The target was the fluoroacetyl-CoA-specific thioesterase-like domain-containing protein from Actinomycetes.

Target sequence: MTAGTLRNRRTVTAEESAERWGNTGLDVLSTPAILGHVEQLCDAAMKPRIAEGQMTVGVAITLHHRAPVRVGRTVEYQVDAPGFARRMEFAFRLLDESGQTVCSGTHERAVIDVDAFKARMADRPVGARPANDVPARMEASG

Starting nanobody binder, numbered sequentially along the chain: QVQLQESGGGLVQAGGSLRLSCAASGSILSSDIMGWYRQAPGKQREFVAISFNGATFYAGSVKGRFTISRDNAKNTVYLQMNSLEPEDTAVYYCNVYKGSRHYWGQGTQVTVSA

In silico complex, binder last:
């Protein structure tokens, strides 16, 4: 299987600022924005390899946010994709303009069959507590 | 709905370069994935490179030699292939992934001779 590396250089926008999460005065790339970008990149690396009727969903993430990057500055996302599989763990890092690592971590995604996934959701017992299922399974909706 | 037309394939000696182009018809957003795959005789089709939203993703076997680029205004994706080797001989396919569907071109032959 061929492994690959995905690279994405972005200028940090005001919409991605930590201020939007209540951190008044911190005009820097937010942790939630990083998470969203990493999910999008990993999903896009998988999408050309999955079949019609499939999608990918997030399963897990670790994220170490080590240094700030101001709105208006550039960051480069680098994502190492393993060989393609129905469950994949990506390693990622963010580099600032000086080439220093400002964030790093891992992200795990799984391929699901959309119709089968919807059928399992329809069969859940009435009154089941989805919150109990969610904490016991570190699974993000896709 | 999406139609793809590749061009730029041909015969080249090892160490040479080629540039592939692929024009897409239809509505293609910058967030839609455009890219290249290849299939050598007797082998499975393999990923070469994709581009979406300014991101690029390369197979390890072509990293540093191939460069994908994209002109969103023209719905066109390019593959600049440098330092070509006989092992790069294959039919190269343009691909668009949009709306959870793959659209494929007819392919263009690249032959690299020793």
């Amino acid at each position: 299987m061929t492994a690959g590396t995905l690279r994405n250089r972005r200028t940090v926008t005001a919409e991605e600022s930590a201020e939007r999460w209540g951190n008044t005065g911190l005009d820097v790339l937010s942790t939630p924005a990083i998470l969203g970008h990493v999910e999008q990149l990993c999903d896009a690396a998988m999408k050309p390899r999955i079949a019609e009727g499939q999608m990918t969903v997030g399963v897990a993430i670790t994220l170490h946010h080590r240094a700030p990057v101001r709105v208006g500055r550039t960051v480069e996302y680098q994502v190492d994709a393993p060989g393609f599989a129905r469950r994949m763990e990506f390693a990622f890092r963010l580099l600032d303009e000086s080439g220093q690592t400002v964030c790093s971590g891992t992200h795990e995604r799984a391929v699901i069959d959309v119709d089968a996934f919807k059928a399992r959701m329809a069969d859940r017992p009435v009154g089941a507590r989805p919150a109990n299922d969610v904490p016991a399974r570190m699974e993000a909706s896709g | 709905q999406v139609q793809l037309q590749e061009s730029g394939g041909g015969l080249v000696q090892a160490g040479g370069s080629l540039r592939l182009s692929c024009a897409a018809s239809g509505s293609i957003l910058s967030s839609d994935i455009m890219g290249w795959y290849r299939q050598a005789p007797g082998k499975q089709r393999e990923f070469v490179a994709i581009s979406f939203n300014g991101a690029t993703f390369y197979a390890g076997s072509v990293k540093g030699r191939f460069t994908i680029s994209r002109d969103n205004a023209k719905n066109t994706v390019y593959l600049q292939m440098n330092s070509l080797e006989p092992e790069d001989t294959a039919v190269y396919y343009c691909n668009v992934y949009k709306g959870s569907r793959h659209y494929w071109g007819q392919g263009t032959q690249v032959t690299v001779s020793a």

All structures and outcomes here were computed, and none was checked by experiment.

## Step 1: His102Leu

The substitution His102Leu, in the binder's CDR3, was computed to be unfavorable. The histidine had rested against target Pro48 and hydrogen-bonded to the backbone of target Pro48 and Ile50. With leucine, no reliable binding pose emerged. A leucine side chain cannot form hydrogen bonds, which suggests that the starting design depended on them. That design was kept.

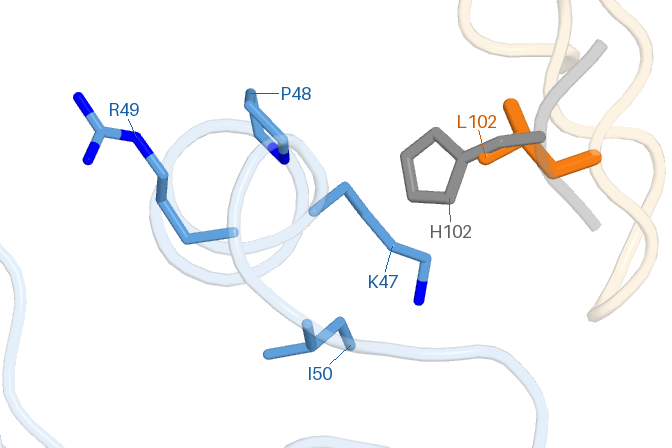
His102Leu is shown near target Lys47, Pro48, Arg49 and Ile50, with the old side chain gray, the new one orange and target residues blue. Each close-up shows one of several predicted models, with close polar atoms joined by dashes; the discussion ignores those that don't recur across predictions.

## Step 2: Thr56Tyr, Phe57Met, Tyr58Glu

With Thr56Tyr, Phe57Met and Tyr58Glu in CDR2, the modelled interface improved, and this became the best design so far. Tyr56 kept the backbone-to-backbone hydrogen bond with target Arg7 and added packing against that residue. Met57 still lay against target Gly4, Thr5 and Leu6, though without phenylalanine's contacts to Ala45 and Ala81. Position 58 stayed peripheral. Aromatic rings pack well against arginine, but the gain could not be assigned to any one substitution.

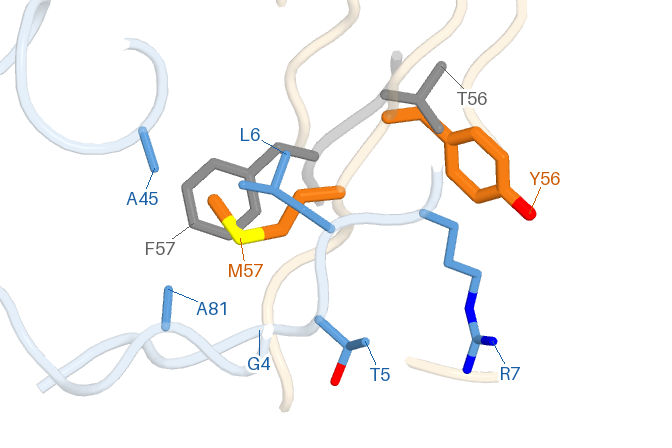
Phe57Met and Thr56Tyr are shown with target Gly4 to Arg7, Ala45 and Ala81.

## Step 3: Ala55Ser

Ala55Ser in CDR2 was expected to hurt and was dropped. Serine preserved alanine's packing on target Asn8 and added a hydrogen bond to it. Perhaps that bond did not repay the cost of taking a hydroxyl group away from water.

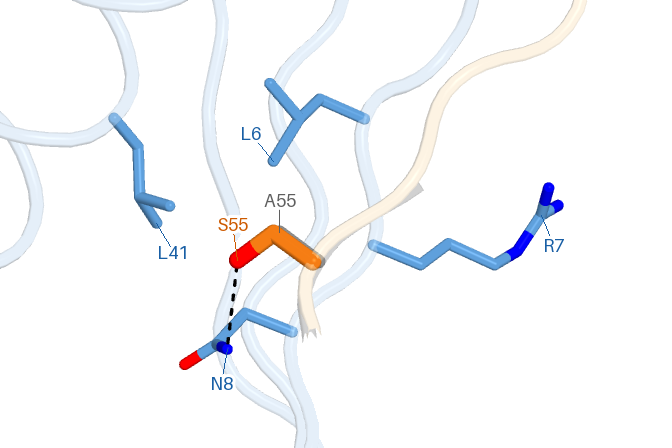
Ala55Ser is shown with target Leu6, Arg7, Asn8 and Leu41.

## Step 4: Ala55Pro, Tyr56Gln, Tyr97Phe

Together, Ala55Pro, Tyr56Gln and Tyr97Phe were predicted to be severely damaging and were discarded. The original residues had met target Asn8, Arg7 and, for Tyr97 in CDR3, Lys47 and Pro48. The variant could not be placed with confidence. Proline may have distorted the backbone beside the Arg7 hydrogen bond, though the other changes could also have contributed.

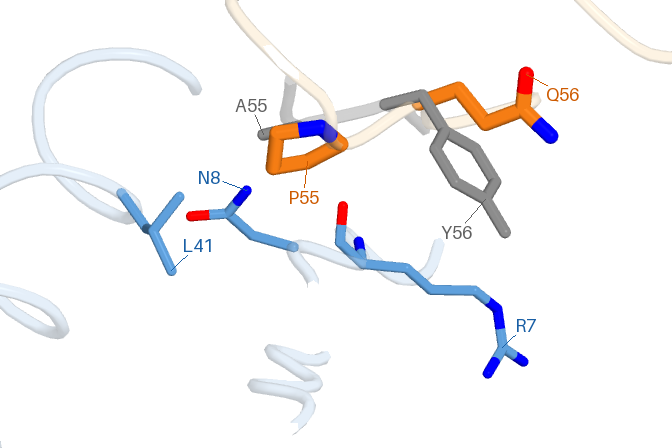
Ala55Pro and Tyr56Gln are overlaid on the earlier design's pose, near target Arg7, Asn8 and Leu41.

## Step 5: Gly54Tyr, Tyr56Phe, Tyr97Leu

The predicted effect of Gly54Tyr, Tyr56Phe and Tyr97Leu was strongly negative, so none was kept. Position 54 lost its backbone hydrogen bond to target Asn8, possibly because the loop needed glycine's flexibility. Leu97 reached target Lys47 but no longer Pro48. Phe56 preserved both interactions with target Arg7, and binder Met57 gained contact with target Ala45. The losses therefore pointed toward positions 54 and 97, without separating them.

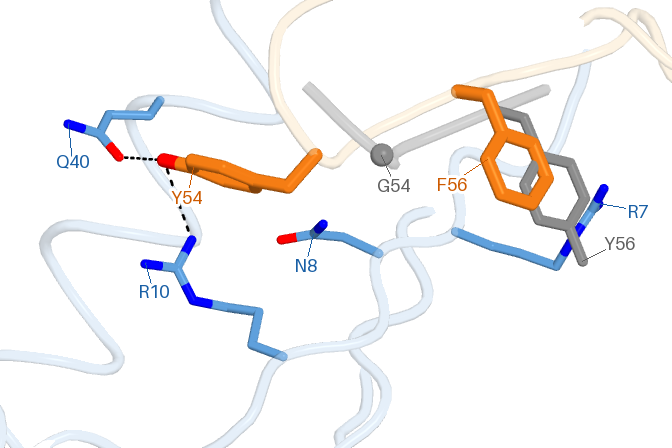
Tyr56Phe and Gly54Tyr are shown with target Arg7, Asn8, Arg10 and Gln40.

## Step 6: Asn53Tyr, Ala55Trp, His102Met

Combining Asn53Tyr, Ala55Trp and His102Met was computed to be highly unfavorable, and no dependable pose remained. Two large rings replaced smaller residues beside target Asn8, where they may have crowded the interface. Methionine also could not reproduce histidine's hydrogen bond to the target Pro48 backbone. The set was rejected.

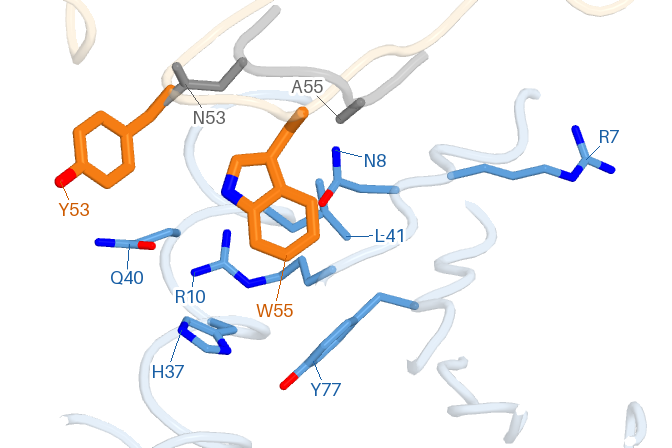
Ala55Trp and Asn53Tyr are shown with target residues including Arg7, Asn8, Gln40 and Leu41.

## Step 7: Tyr56Lys

With Tyr56Lys, the modelled interface deteriorated, and tyrosine stayed. The backbone hydrogen bond to target Arg7 survived, but the side-chain packing disappeared. Lysine offered no flat ring and brought a positive charge near another, either of which could explain the result.

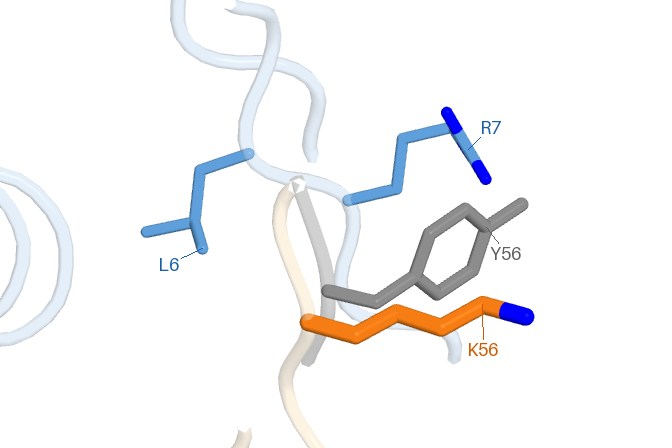
Tyr56Lys is shown with target Leu6 and Arg7.

## Step 8: Tyr56Ile

Tyr56Ile was predicted to be damaging and was set aside. Isoleucine likewise kept only the backbone bond to target Arg7, and a new contact between binder Met57 and target Ala45 did not compensate. Since isoleucine is neutral, charge repulsion was apparently not the only way to lose ground here.

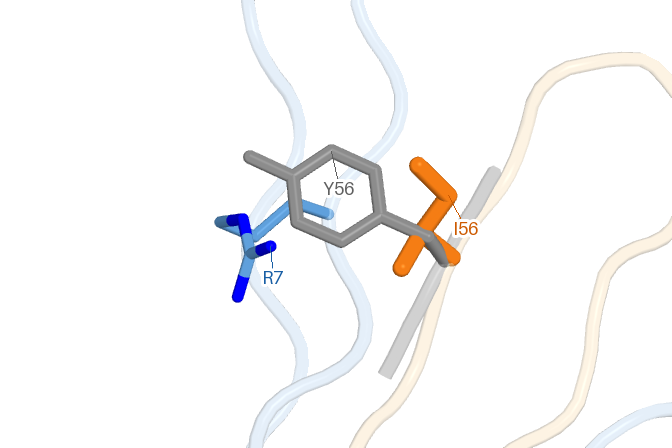
Tyr56Ile is shown beside target Arg7.

## Step 9: Gly99Ala

Gly99Ala in CDR3 was predicted to be tolerated, with essentially no change. Neither residue made a lasting contact with the target, so the extra methyl group presumably had nothing to pack against. Glycine was retained.

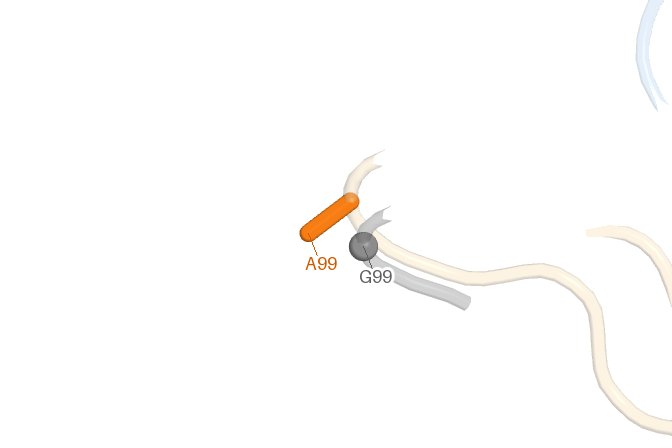
Gly99Ala is shown, with no target residue near enough to draw.

## Step 10: Asn53Asp

The predicted effect of Asn53Asp in CDR2 was positive, making this the best design so far. The substitution introduced a negative charge with almost no change in shape. Both residues only grazed target Asn8, so the contacts did not explain the gain.

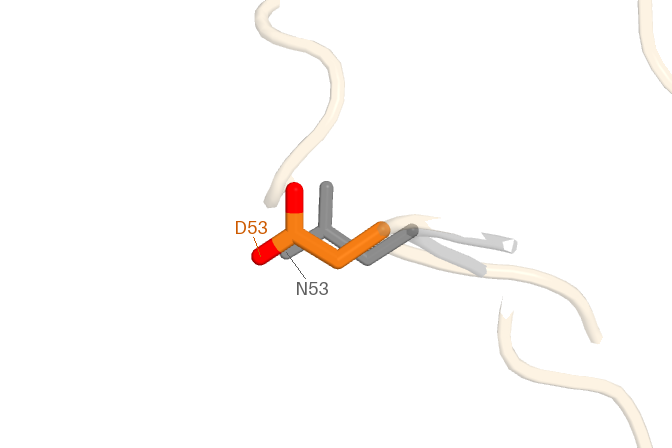
Asn53Asp is shown, with no target residue within drawing range.

## Step 11: Ile50Met, Met57Asp, His102Val

The modelled interface deteriorated sharply with Ile50Met, Met57Asp and His102Val, and all were discarded. The binder shifted on the target. Met50 packed on target Ala44, but Asp57 kept only Leu6 out of methionine's contacts with target Gly4, Thr5, Leu6 and Ala81. Val102 lost touch with target Pro48.

Binder Tyr56 let go of target Arg7 entirely, and Phe52 traded target Leu6 for Gln40, while Tyr37 reached Pro48. Placing a charge on a largely nonpolar patch was a plausible cause, although Asp57 was not tested alone.

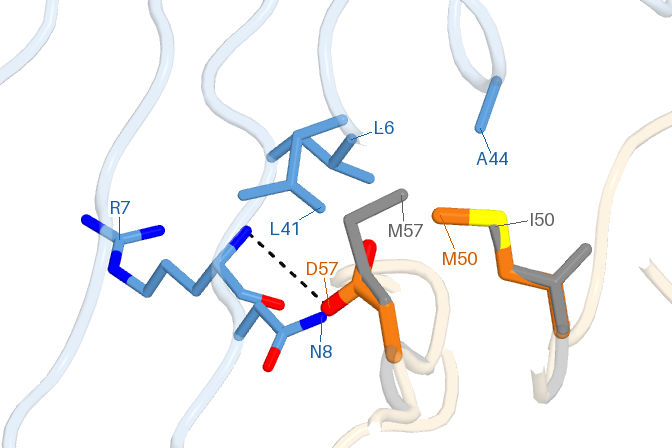
Met57Asp and Ile50Met are shown with the old binder overlaid on the new pose, near target Leu6, Arg7, Leu41 and Ala44.

## Step 12: Tyr97Ala

Tyr97Ala was expected to hurt and was not adopted. Alanine lost the ring's packing on target Lys47, and binder His102 came away from target Pro48. New contacts from binder Phe47, Ala55 and Gly99 did not make up for this. The large side chain probably helped seat CDR3 against the target helix.

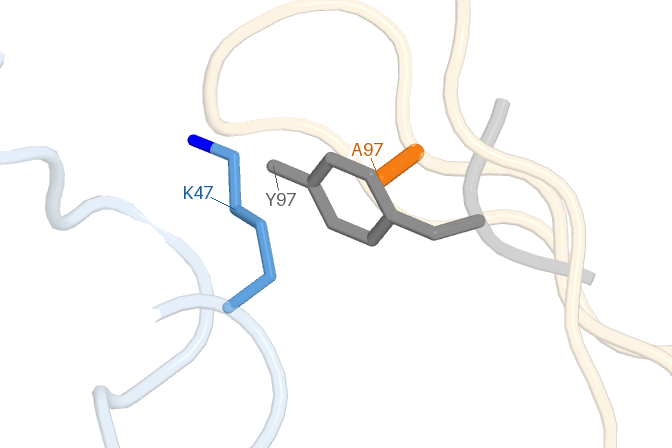
Tyr97Ala is shown beside target Lys47.

## Step 13: Ile33Lys

Ile33Lys in CDR1 was computed to be very unfavorable, so isoleucine remained. Lysine kept the contact with target Ala44 and even added Pro48. The likely cost was a positive charge held against nonpolar residues and close to target Lys47.

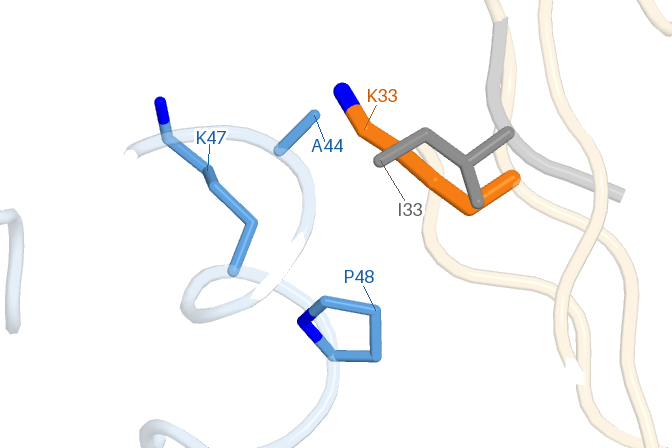
Ile33Lys is shown with target Ala44, Lys47 and Pro48.

## Step 14: Ile33Leu, Asp53Gly, Tyr56Ile

The combination of Ile33Leu, Asp53Gly and Tyr56Ile had a negative predicted effect and was dropped. Leu33 extended its packing from target Ala44 to Lys47 and Pro48, Gly53 lost the faint contact with Asn8, and Ile56 this time packed on Arg7. Binder Glu58 gained a salt bridge to target Arg7, and Tyr37 a hydrogen bond to the Pro48 backbone. Ala55 replaced Phe52 against target Leu6.

These contacts gave no clear reason for the decline. However, the set removed the previously helpful Asp53 and included Tyr56Ile, which had been unfavorable alone.

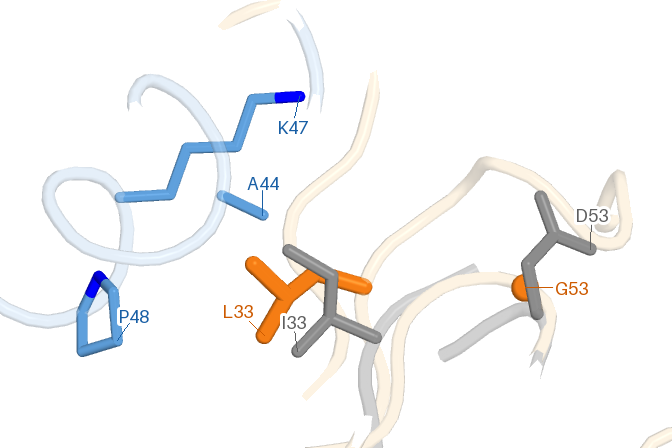
Ile33Leu and Asp53Gly are shown with target Ala44, Lys47 and Pro48.

## Step 15: Ile28Val

Ile28Val in CDR1 was computed to be about neutral and was not carried forward. Neither side chain engaged the target steadily. A new contact between binder Ala59 and target Thr2 brought no evident benefit.

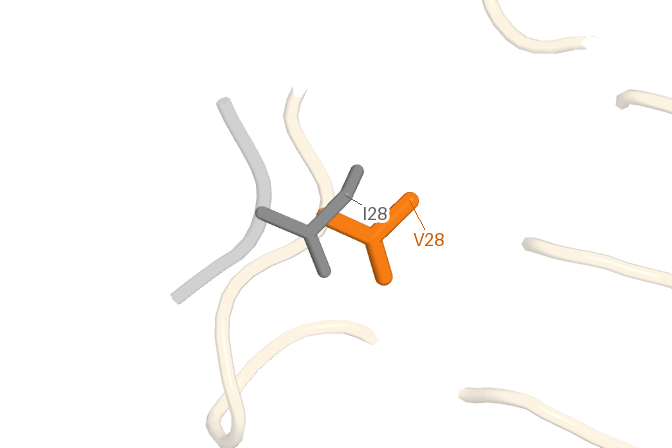
Ile28Val is shown, with no target residue close enough to appear.

## Step 16: Tyr56Arg

Tyr56Arg was predicted to be damaging, and tyrosine was again retained. As with lysine, the backbone hydrogen bond to target Arg7 persisted while the packing vanished. That shared loss across the single substitutions suggested that the ring contributed something the backbone bond could not supply.

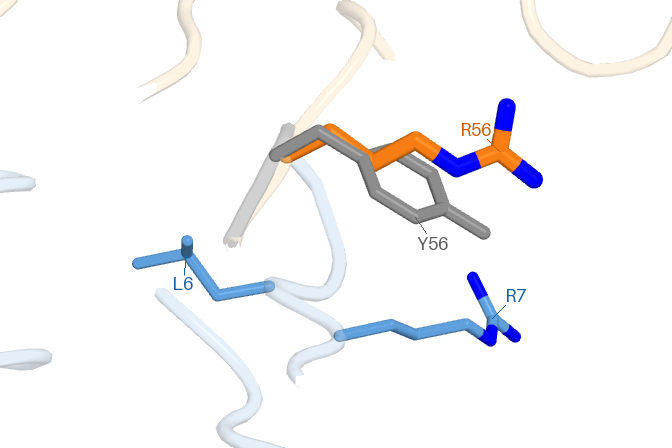
Tyr56Arg is shown with target Leu6 and Arg7.

## Step 17: Phe52Ile, Ala59Phe, Tyr97Asp

Phe52Ile, Ala59Phe and Tyr97Asp were together expected to hurt badly, and were rejected. No trustworthy pose was found. Phe52 in CDR2 had covered target Leu6, Leu41 and Ala44, Tyr97 had lain against Lys47, and Ala59 had merely brushed Thr2 and Ala3. Removing both aromatic side chains may have left too little packing to hold the binder.

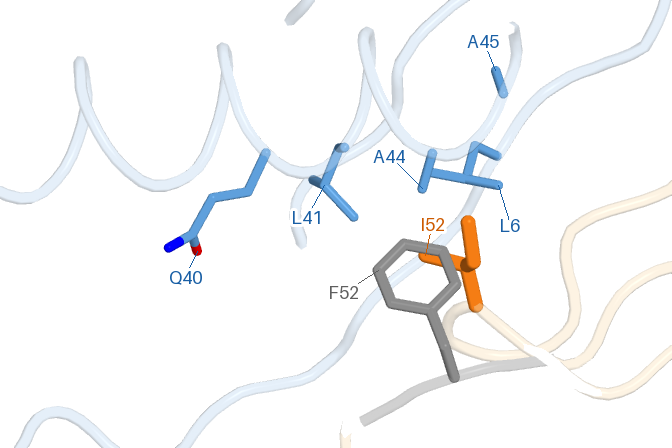
Phe52Ile is overlaid on the earlier design's pose, with target Leu6, Gln40, Leu41, Ala44 and Ala45.

## Step 18: His102Leu

His102Leu was predicted to be advantageous and was kept. Both residues packed on target Pro48. Unlike in step 1, the histidine no longer made hydrogen bonds to the target backbone, so leucine had none to forfeit and may have suited the nonpolar proline ring better. The same substitution thus gave opposite results in different backgrounds.

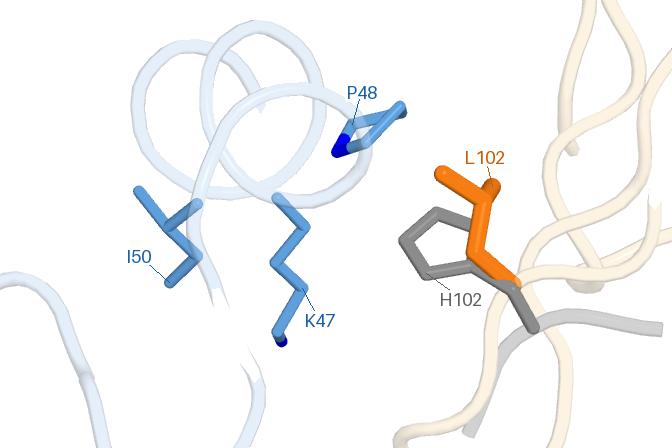
His102Leu is shown with target Lys47, Pro48 and Ile50.

## What the predictions favor

The best design overall carried Asn53Asp, Thr56Tyr, Phe57Met, Tyr58Glu and His102Leu. Its interface was confidently modelled and was predicted to be far better than the starting one.

Final sequence: QVQLQESGGGLVQAGGSLRLSCAASGSILSSDIMGWYRQAPGKQREFVAISFDGAYMEAGSVKGRFTISRDNAKNTVYLQMNSLEPEDTAVYYCNVYKGSRLYWGQGTQVTVSA

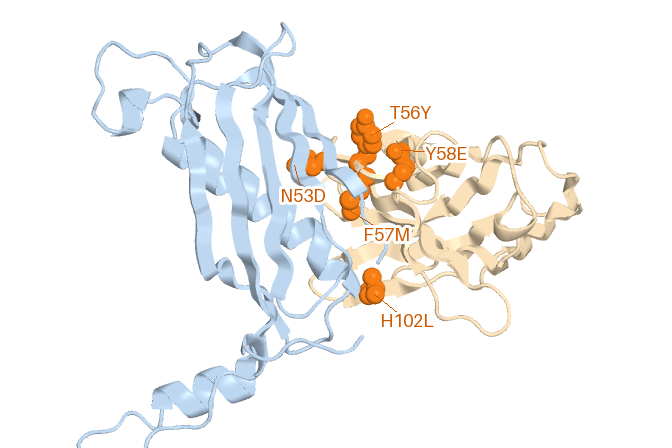
The final complex is shown with the target pale blue, the binder pale orange and the side chains that differ from the start as orange spheres.

The predictions favored a binder that gripped two neighboring surfaces. Along the target's N-terminal segment, binder Tyr56 and framework Gly60 made backbone hydrogen bonds to Arg7 and Ala3. Position 56 did best with tyrosine's ring against Arg7, while uncharged Met57 covered target Gly4 to Leu6 and Ala81. Near target Asn8, the preferred binder residues were Asp53, flexible Gly54 and small, nonpolar Ala55.

On the target's helical surface, the predictions favored nonpolar and aromatic packing. Binder Phe52 bridged target Leu6, Leu41 and Ala44, and Ile50 met Ala45. Ile33 and a large Tyr97 lay against target Lys47 and Pro48. Leucine suited position 102 only in the later design, where histidine's hydrogen bonds were already gone.

The clearest things to avoid were lysine at binder position 33, a positive or non-aromatic side chain at 56, serine at 55 and a truncated side chain at 97. Bulk or proline within positions 53 to 55 and a charge at 57 were suspect, though tested only in combinations. Added contacts alone were a poor guide, since several variants gained them and were still predicted to bind less well.